# Minibinder against a phage VRR-NUC domain protein

The target is a VRR-NUC domain containing protein from an uncultured Caudovirales phage; the sequence may be one domain of it.

Target sequence: MNVKTFKKTYKKSVPKPKNAPESEANQQEIVIKYLRLAYPHALYCASAGGMRTSYLQAIKMKRTGYVKGFPDLFIYEPNQDYHGLAIEMKKEKKGVASPEQKSWQEQLRNRGYASYICKGSEEAIKVIDEYFNS

Starting binder, the first reference: GYVSEDELKAILRKGGIKESSKAFKALAKLYKKNAGQMTRRETAYLIFIVEMSGKVTPEYIEEQFEEIKSQ

Predicted structure:
Amino acid sequence: MNVKTFKKTYKKSVPKPKNAPESEANQQEIVIKYLRLAYPHALYCASAGGMRTSYLQAIKMKRTGYVKGFPDLFIYEPNQDYHGLAIEMKKEKKGVASPEQKSWQEQLRNRGYASYICKGSEEAIKVIDEYFNS
Amino acid sequence: GYVSEDELKAILRKGGIKESSKAFKALAKLYKKNAGQMTRRETAYLIFIVEMSGKVTPEYIEEQFEEIKSQ
Repeated sequence: MNVKTFKKTYKKSVPKPKNAPESEANQQEIVIKYLRLAYPHALYCASAGGMRTSYLQAIKMKRTGYVKGFPDLFIYEPNQDYHGLAIEMKKEKKGVASPEQKSWQEQLRNRGYASYICKGSEEAIKVIDEYFNS
Repeated sequence: GYVSEDELKAILRKGGIKESSKAFKALAKLYKKNAGQMTRRETAYLIFIVEMSGKVTPEYIEEQFEEIKSQ
């Protein structure tokens, strides 16, 4: 599925909030609030890999299994087509996926997962809705 | 199923929306008037619209309610 298909499910974009947070973290918080309300039984977890950490903490994360580019949000609910849904959050206008993030997306898709790079909370919410309602 | 006015109020409180706010009052009034018409997903999407747009007038919220129901 692609972003164009999801946008047709919702006929018009939501107007931008006058004080909308622009960071990826703030956009992700909005997505999590929506996910909790709309799909309260969904199993999910966010990745801490994008958080600012000390040098020593970053080394420990790598040694304990973190792999660079792992998606920001993973929904561990299968649907009729996929084993789960991975979402990488990007800023609405200037977000660009890294090579590691694109590699994760491809590898997940090859293994039967849905995986999307979403620019802003509206795109992510549309992807989540389509995933649970297709 | 459907979200009651009381369930909506609980959702709004958990989401940090103050009872004194225009958004809380407008949404509560809408759900009191239109009992039994909104699912959890539709309620979550309406709340998302209100939060993202910053538009809290009863007219705007009612318009979005009707648009969601028409889909």

All structures and outcomes below were computed from modelled interfaces, and none was measured.

## Helix 3 against the target's helices

Trial 1 combined two substitutions in the binder's helix 3, A44R and I49T. The pair was a far poorer predicted binder, and the reference stayed as it was. In the reference, A44 sat against the target's Y34, L37 and A38, while I49 touched V14 in a target loop. With both changes the model no longer settled on a bound arrangement, so there were no new contacts to read. A long, charged arginine probably suits that mostly nonpolar patch less well than a small alanine, and threonine is more polar than isoleucine, but the trial cannot divide the blame.

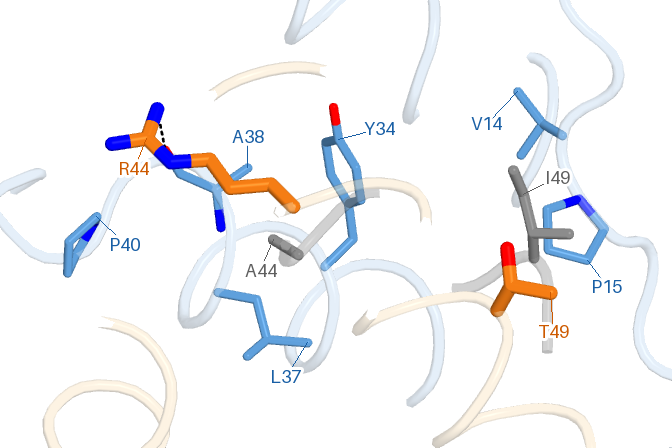
A44R and I49T in binder helix 3 (old side chains gray, new ones orange), with target residues V14, P15, Y34, L37, A38 and P40 in blue. Dashes in these pictures mark polar contacts in a single prediction; the text counts only contacts that most of the models share.

Trial 2 paired R40K with Y45R, also in helix 3. Together they made a far poorer predicted binder, so the reference was unchanged. R40's side chain had hydrogen-bonded to the backbone of the target's L37 and rested on P40, and Y45 had lain against the target's Y10, Y34 and I125. The model again gave no dependable placement for the altered binder. Swapping an aromatic ring for a charged chain beside I125 may have hurt, but the two effects cannot be separated here.

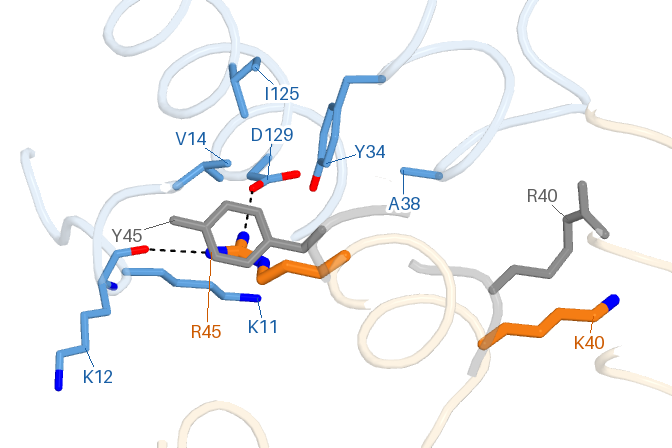
R40K and Y45R in binder helix 3, with target residues K11, K12, V14, Y34, A38, I125 and D129.

Trial 3 made one substitution in helix 3, E51L, and the result was a poorer predicted binder. The reference was kept. E51 had no lasting contact with the target at this stage, and the leucine version had no trustworthy pose, so the contacts do not explain the drop.

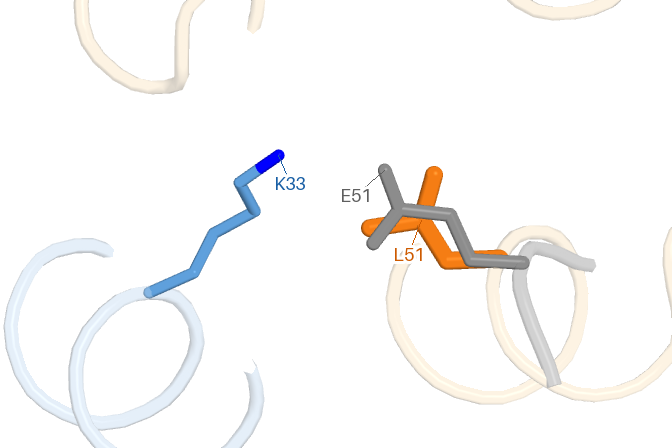
E51L in binder helix 3, with target residue K33.

Trial 4 tested R40V alone, and it was a far poorer predicted binder; the reference remained in place. The arginine side chain had supplied a hydrogen bond to the backbone of the target's L37, along with contact to P40. Valine's side chain is short and nonpolar and cannot make such a bond, which is a likely reason for the loss. The model offered no reliable pose to confirm it.

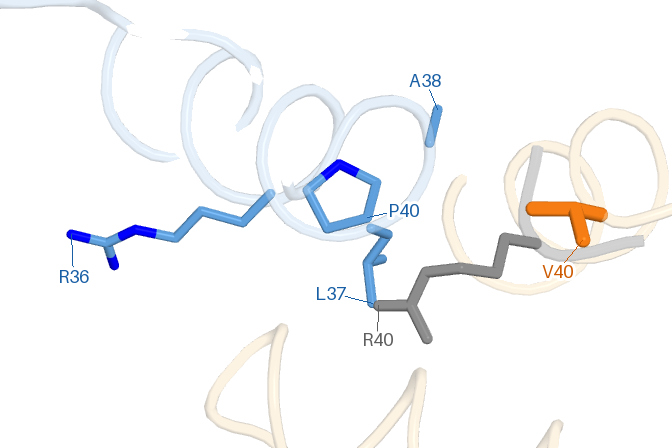
R40V in binder helix 3, with target residues R36, L37, A38 and P40.

## Helix 1 and helix 3 around L37

Trial 5 moved to helix 1 with G15A. This was a better predicted binder and became the new reference. G15 had only brushed the target's K33. A15 made a backbone hydrogen bond to K33 and also rested against L37. Binder residues K14 and I47 gained contact with L37 as well, while I11 lost its own. The added methyl group probably helped by offering a little nonpolar surface to L37.

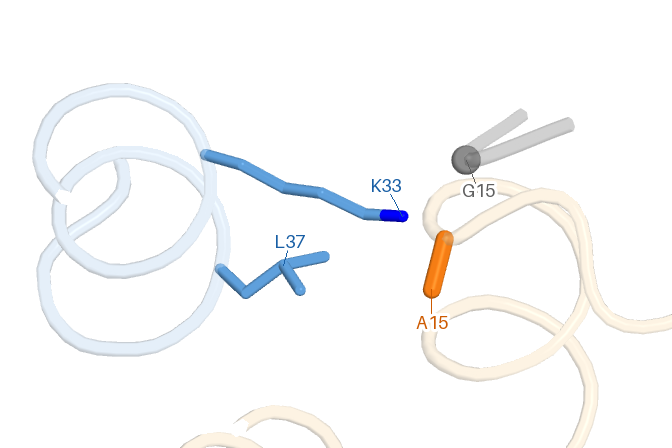
G15A in binder helix 1, with target residues K33 and L37.

Trial 6 returned to helix 3 with Y45R on its own, now in the G15A background. It was a poorer predicted binder, and the reference carried on. Y45 had touched the target's Y34 and I125. R45 kept Y34 and formed a salt bridge with D129, but gave up I125. The new charge pairing apparently did not make up for losing an aromatic side chain beside a nonpolar one.

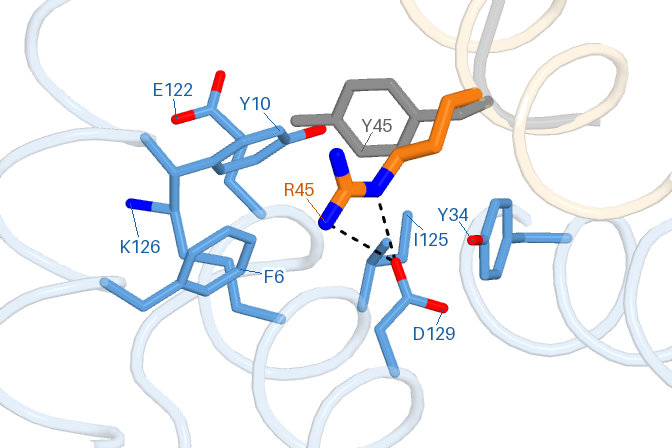
Y45R in binder helix 3, with target residues F6, Y10, Y34, E122, I125, K126 and D129.

Trial 7 introduced L8F in helix 1. The outcome was a better predicted binder, and this version replaced the reference. Neither L8 nor F8 had a steady contact with the target, so the interface does not show where the gain came from.

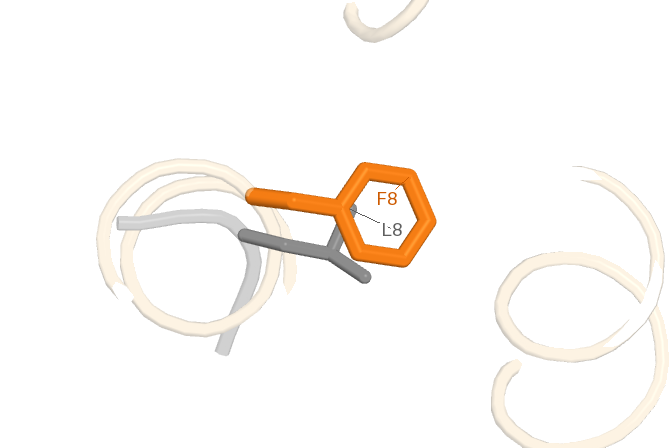
L8F in binder helix 1, with no target residue close enough to be drawn.

Trial 8 joined A15I in helix 1 to R40K in helix 3. The double change was a far poorer predicted binder and was not carried forward. A15 had its backbone hydrogen bond to K33 and its contact with L37. R40 had its side-chain hydrogen bond to the backbone of L37 and contacts with L37, A38 and P40. None of this could be followed afterwards, because the model reached no firm pose. Isoleucine is bulkier than alanine and may fit less easily, but either substitution could be responsible.

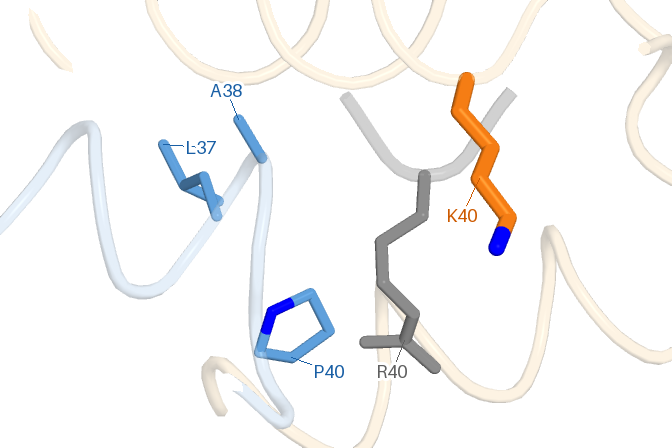
The R40K part of trial 8 in binder helix 3, with target residues L37, A38 and P40.

## Position 48 and its surroundings

Trial 9 changed F48 in helix 3, by F48R. It was a far poorer predicted binder, and the reference held. F48 had rested on the target's I30, E122 and I125. R48 hydrogen-bonded to S121, formed a salt bridge with E122 and kept I125, but lost I30, and the binder shifted as a whole. The polar contacts seem not to have repaid the loss of an aromatic ring from a partly nonpolar site.

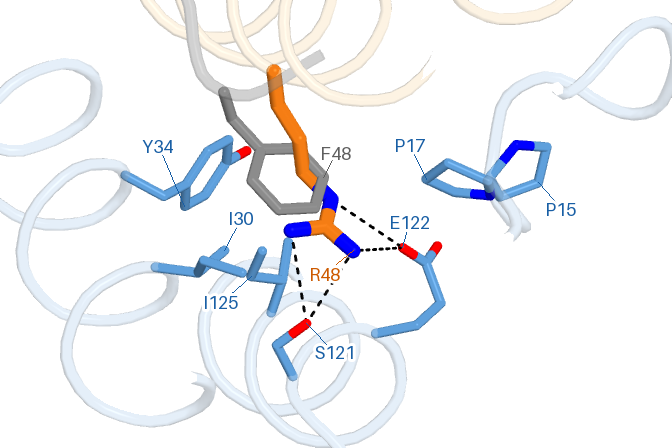
F48R in binder helix 3, with target residues P15, P17, I30, Y34, S121, E122 and I125.

Trial 10 combined F48Y in helix 3 with E67I in helix 4. The outcome was about level with the reference, which stayed. Y48 kept contact with the target's I30 and I125 and added hydrogen bonds to S121 and, through its side chain, to the backbone of E122. E67 had only grazed K12, and I67 had no steady contact. Tyrosine keeps the ring and adds a polar group, which would suit this mixed site, yet the pair as a whole brought no clear gain.

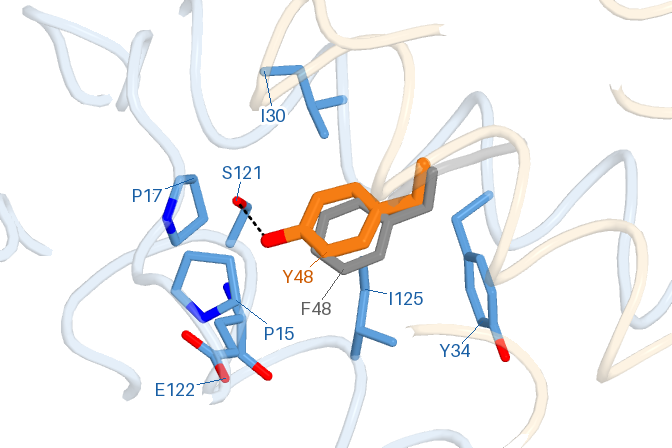
The F48Y part of trial 10 in binder helix 3, with target residues P15, P17, I30, Y34, S121, E122 and I125.

Trial 11 placed a large side chain in helix 1 with A15W. It was a far poorer predicted binder, leaving the reference unchanged. W15 kept the backbone hydrogen bond to K33 and touched K33, Y34 and L37, more of the target than A15 had reached. Binder I11 gained L37 and R41 gained Y39, but I47 lost L37 and E51 lost a salt bridge with K33. The bulk of tryptophan may have disturbed its neighbors more than its own contacts helped.

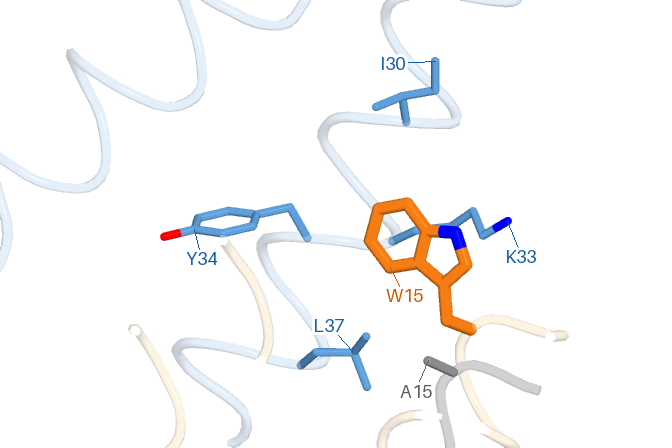
A15W in binder helix 1, with target residues I30, K33, Y34 and L37.

Trial 12 tried R40W in helix 3. This was a far poorer predicted binder, and the reference did not change. R40 had combined a side-chain hydrogen bond to the backbone of L37 with contacts to L37, A38 and P40. Tryptophan is aromatic but uncharged and bulky, and may not replace that mixture. No settled pose was available to show what it did instead.

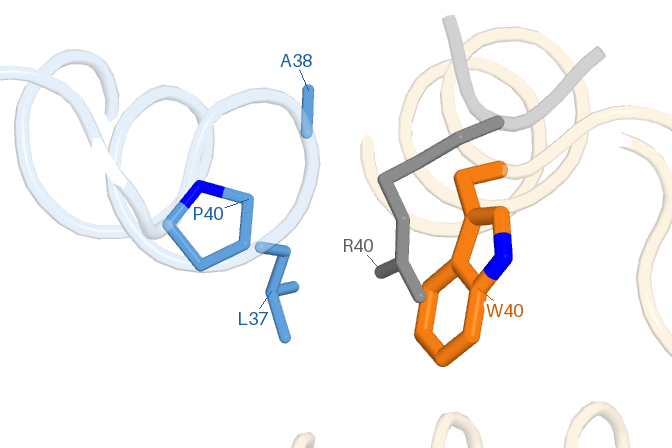
R40W in binder helix 3, with target residues L37, A38 and P40.

Trial 13 paired N34E in helix 2 with F48Y in helix 3. The combination was a better predicted binder and became the reference. Y48 made the same contacts as in trial 10: I30 and I125, plus hydrogen bonds to S121 and to the backbone of E122. Position 34 of the binder had no steady target contact before or after. Because F48Y with E67I had been about level, the gain cannot be assigned to F48Y alone; N34E may have contributed, or E67I may have masked a benefit.

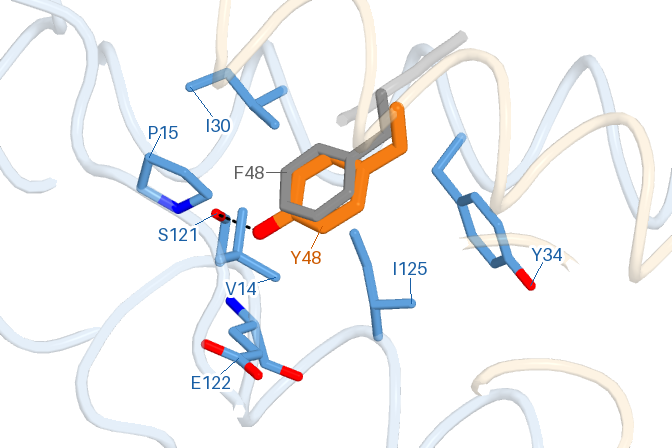
The F48Y part of trial 13 in binder helix 3, with target residues V14, P15, I30, Y34, S121, E122 and I125.

## Loop, helix ends and charged positions

Trial 14 took I17L, in a loop, together with P58L in helix 4. The pair was about equal to the reference as a predicted binder, and the reference was retained. Neither position had a steady target contact with the old or the new residue, which fits the lack of a visible effect.

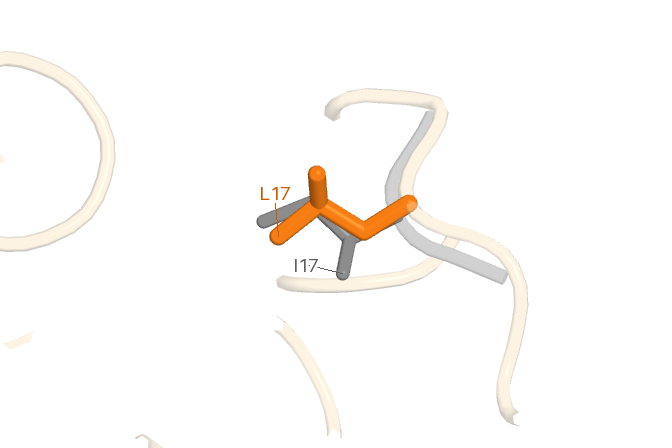
The I17L part of trial 14 in a binder loop, with no target residue close enough to be drawn.

Trial 15 made E51D in helix 3, a far poorer predicted binder, so the reference stood. By this point E51 formed a salt bridge with the target's K33. Aspartate carries the same charge on a shorter side chain, so reach may matter here, though the model gave no firm pose to check.

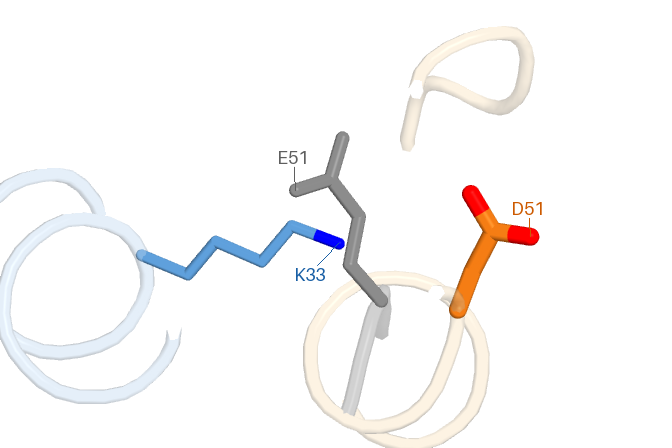
E51D in binder helix 3, with target residue K33.

Trial 16 made I11T in helix 1. It was a poorer predicted binder and was not kept. I11 had only skimmed L37, and T11 actually touched it more firmly. Elsewhere, though, R40 swapped its hydrogen bond to the L37 backbone for simple contact with L37, and Y48 lost its bond to the E122 backbone. Those losses are the likelier reason.

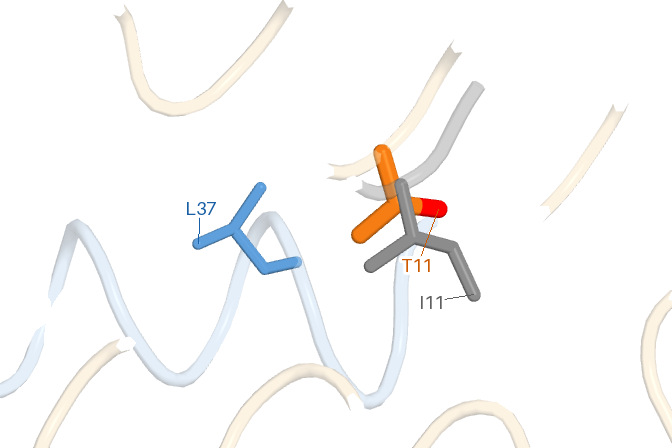
I11T in binder helix 1, with target residue L37.

Trial 17 made R41K in helix 3, and the result was a poorer predicted binder; the reference remained. R41 had both touched the target's D129 and formed a salt bridge with it. K41 kept the contact but not the salt bridge, so positive charge alone was apparently not enough.

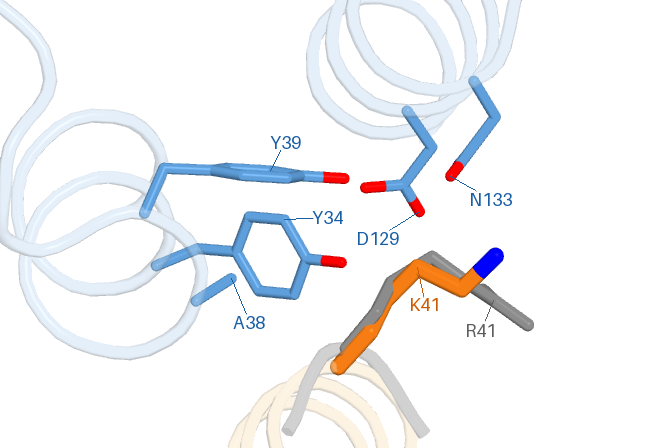
R41K in binder helix 3, with target residues Y34, A38, Y39, D129 and N133.

## Overall best design

The best design was the one from trial 13, carrying L8F, G15A, N34E and F48Y. It was a far better predicted binder than the starting design.

Final binder: GYVSEDEFKAILRKAGIKESSKAFKALAKLYKKEAGQMTRRETAYLIYIVEMSGKVTPEYIEEQFEEIKSQ

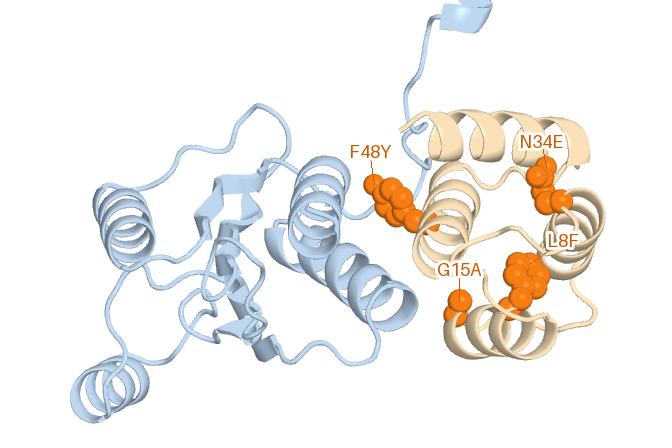
The whole final complex, with the target pale blue, the binder pale orange, and the side chains that differ from the start as orange spheres.

## What this target wants from a binder

The predictions favor a binder whose helix 3 carries most of the interface, with helix 1 supporting it near the target's K33 and L37.

At position 40 they favor arginine, which bonds to the L37 backbone and covers P40. Valine and tryptophan each fell far behind alone, while lysine was tried only alongside other changes. Position 41 also favors arginine, for its salt bridge with D129. Position 51 favors glutamate, facing K33; both leucine and the shorter aspartate did worse, though the contacts do not fully explain why.

Aromatic side chains are favored at 45, beside Y34 and I125, and at 48, beside I30 and I125. Arginine did worse at both, even where it gained a salt bridge. Tyrosine at 48 adds hydrogen bonds, but its own benefit remains unproven.

Position 15 favors a small alanine over glycine or tryptophan; isoleucine was tested only with R40K. Small, nonpolar A44 and nonpolar I49 are probably best left alone, although they were changed only together. The predictions advise against trading nonpolar contact for charge, or filling a snug position with bulk. Finally, L8F shows that a residue without target contact can still matter to the prediction, for reasons the interface does not reveal.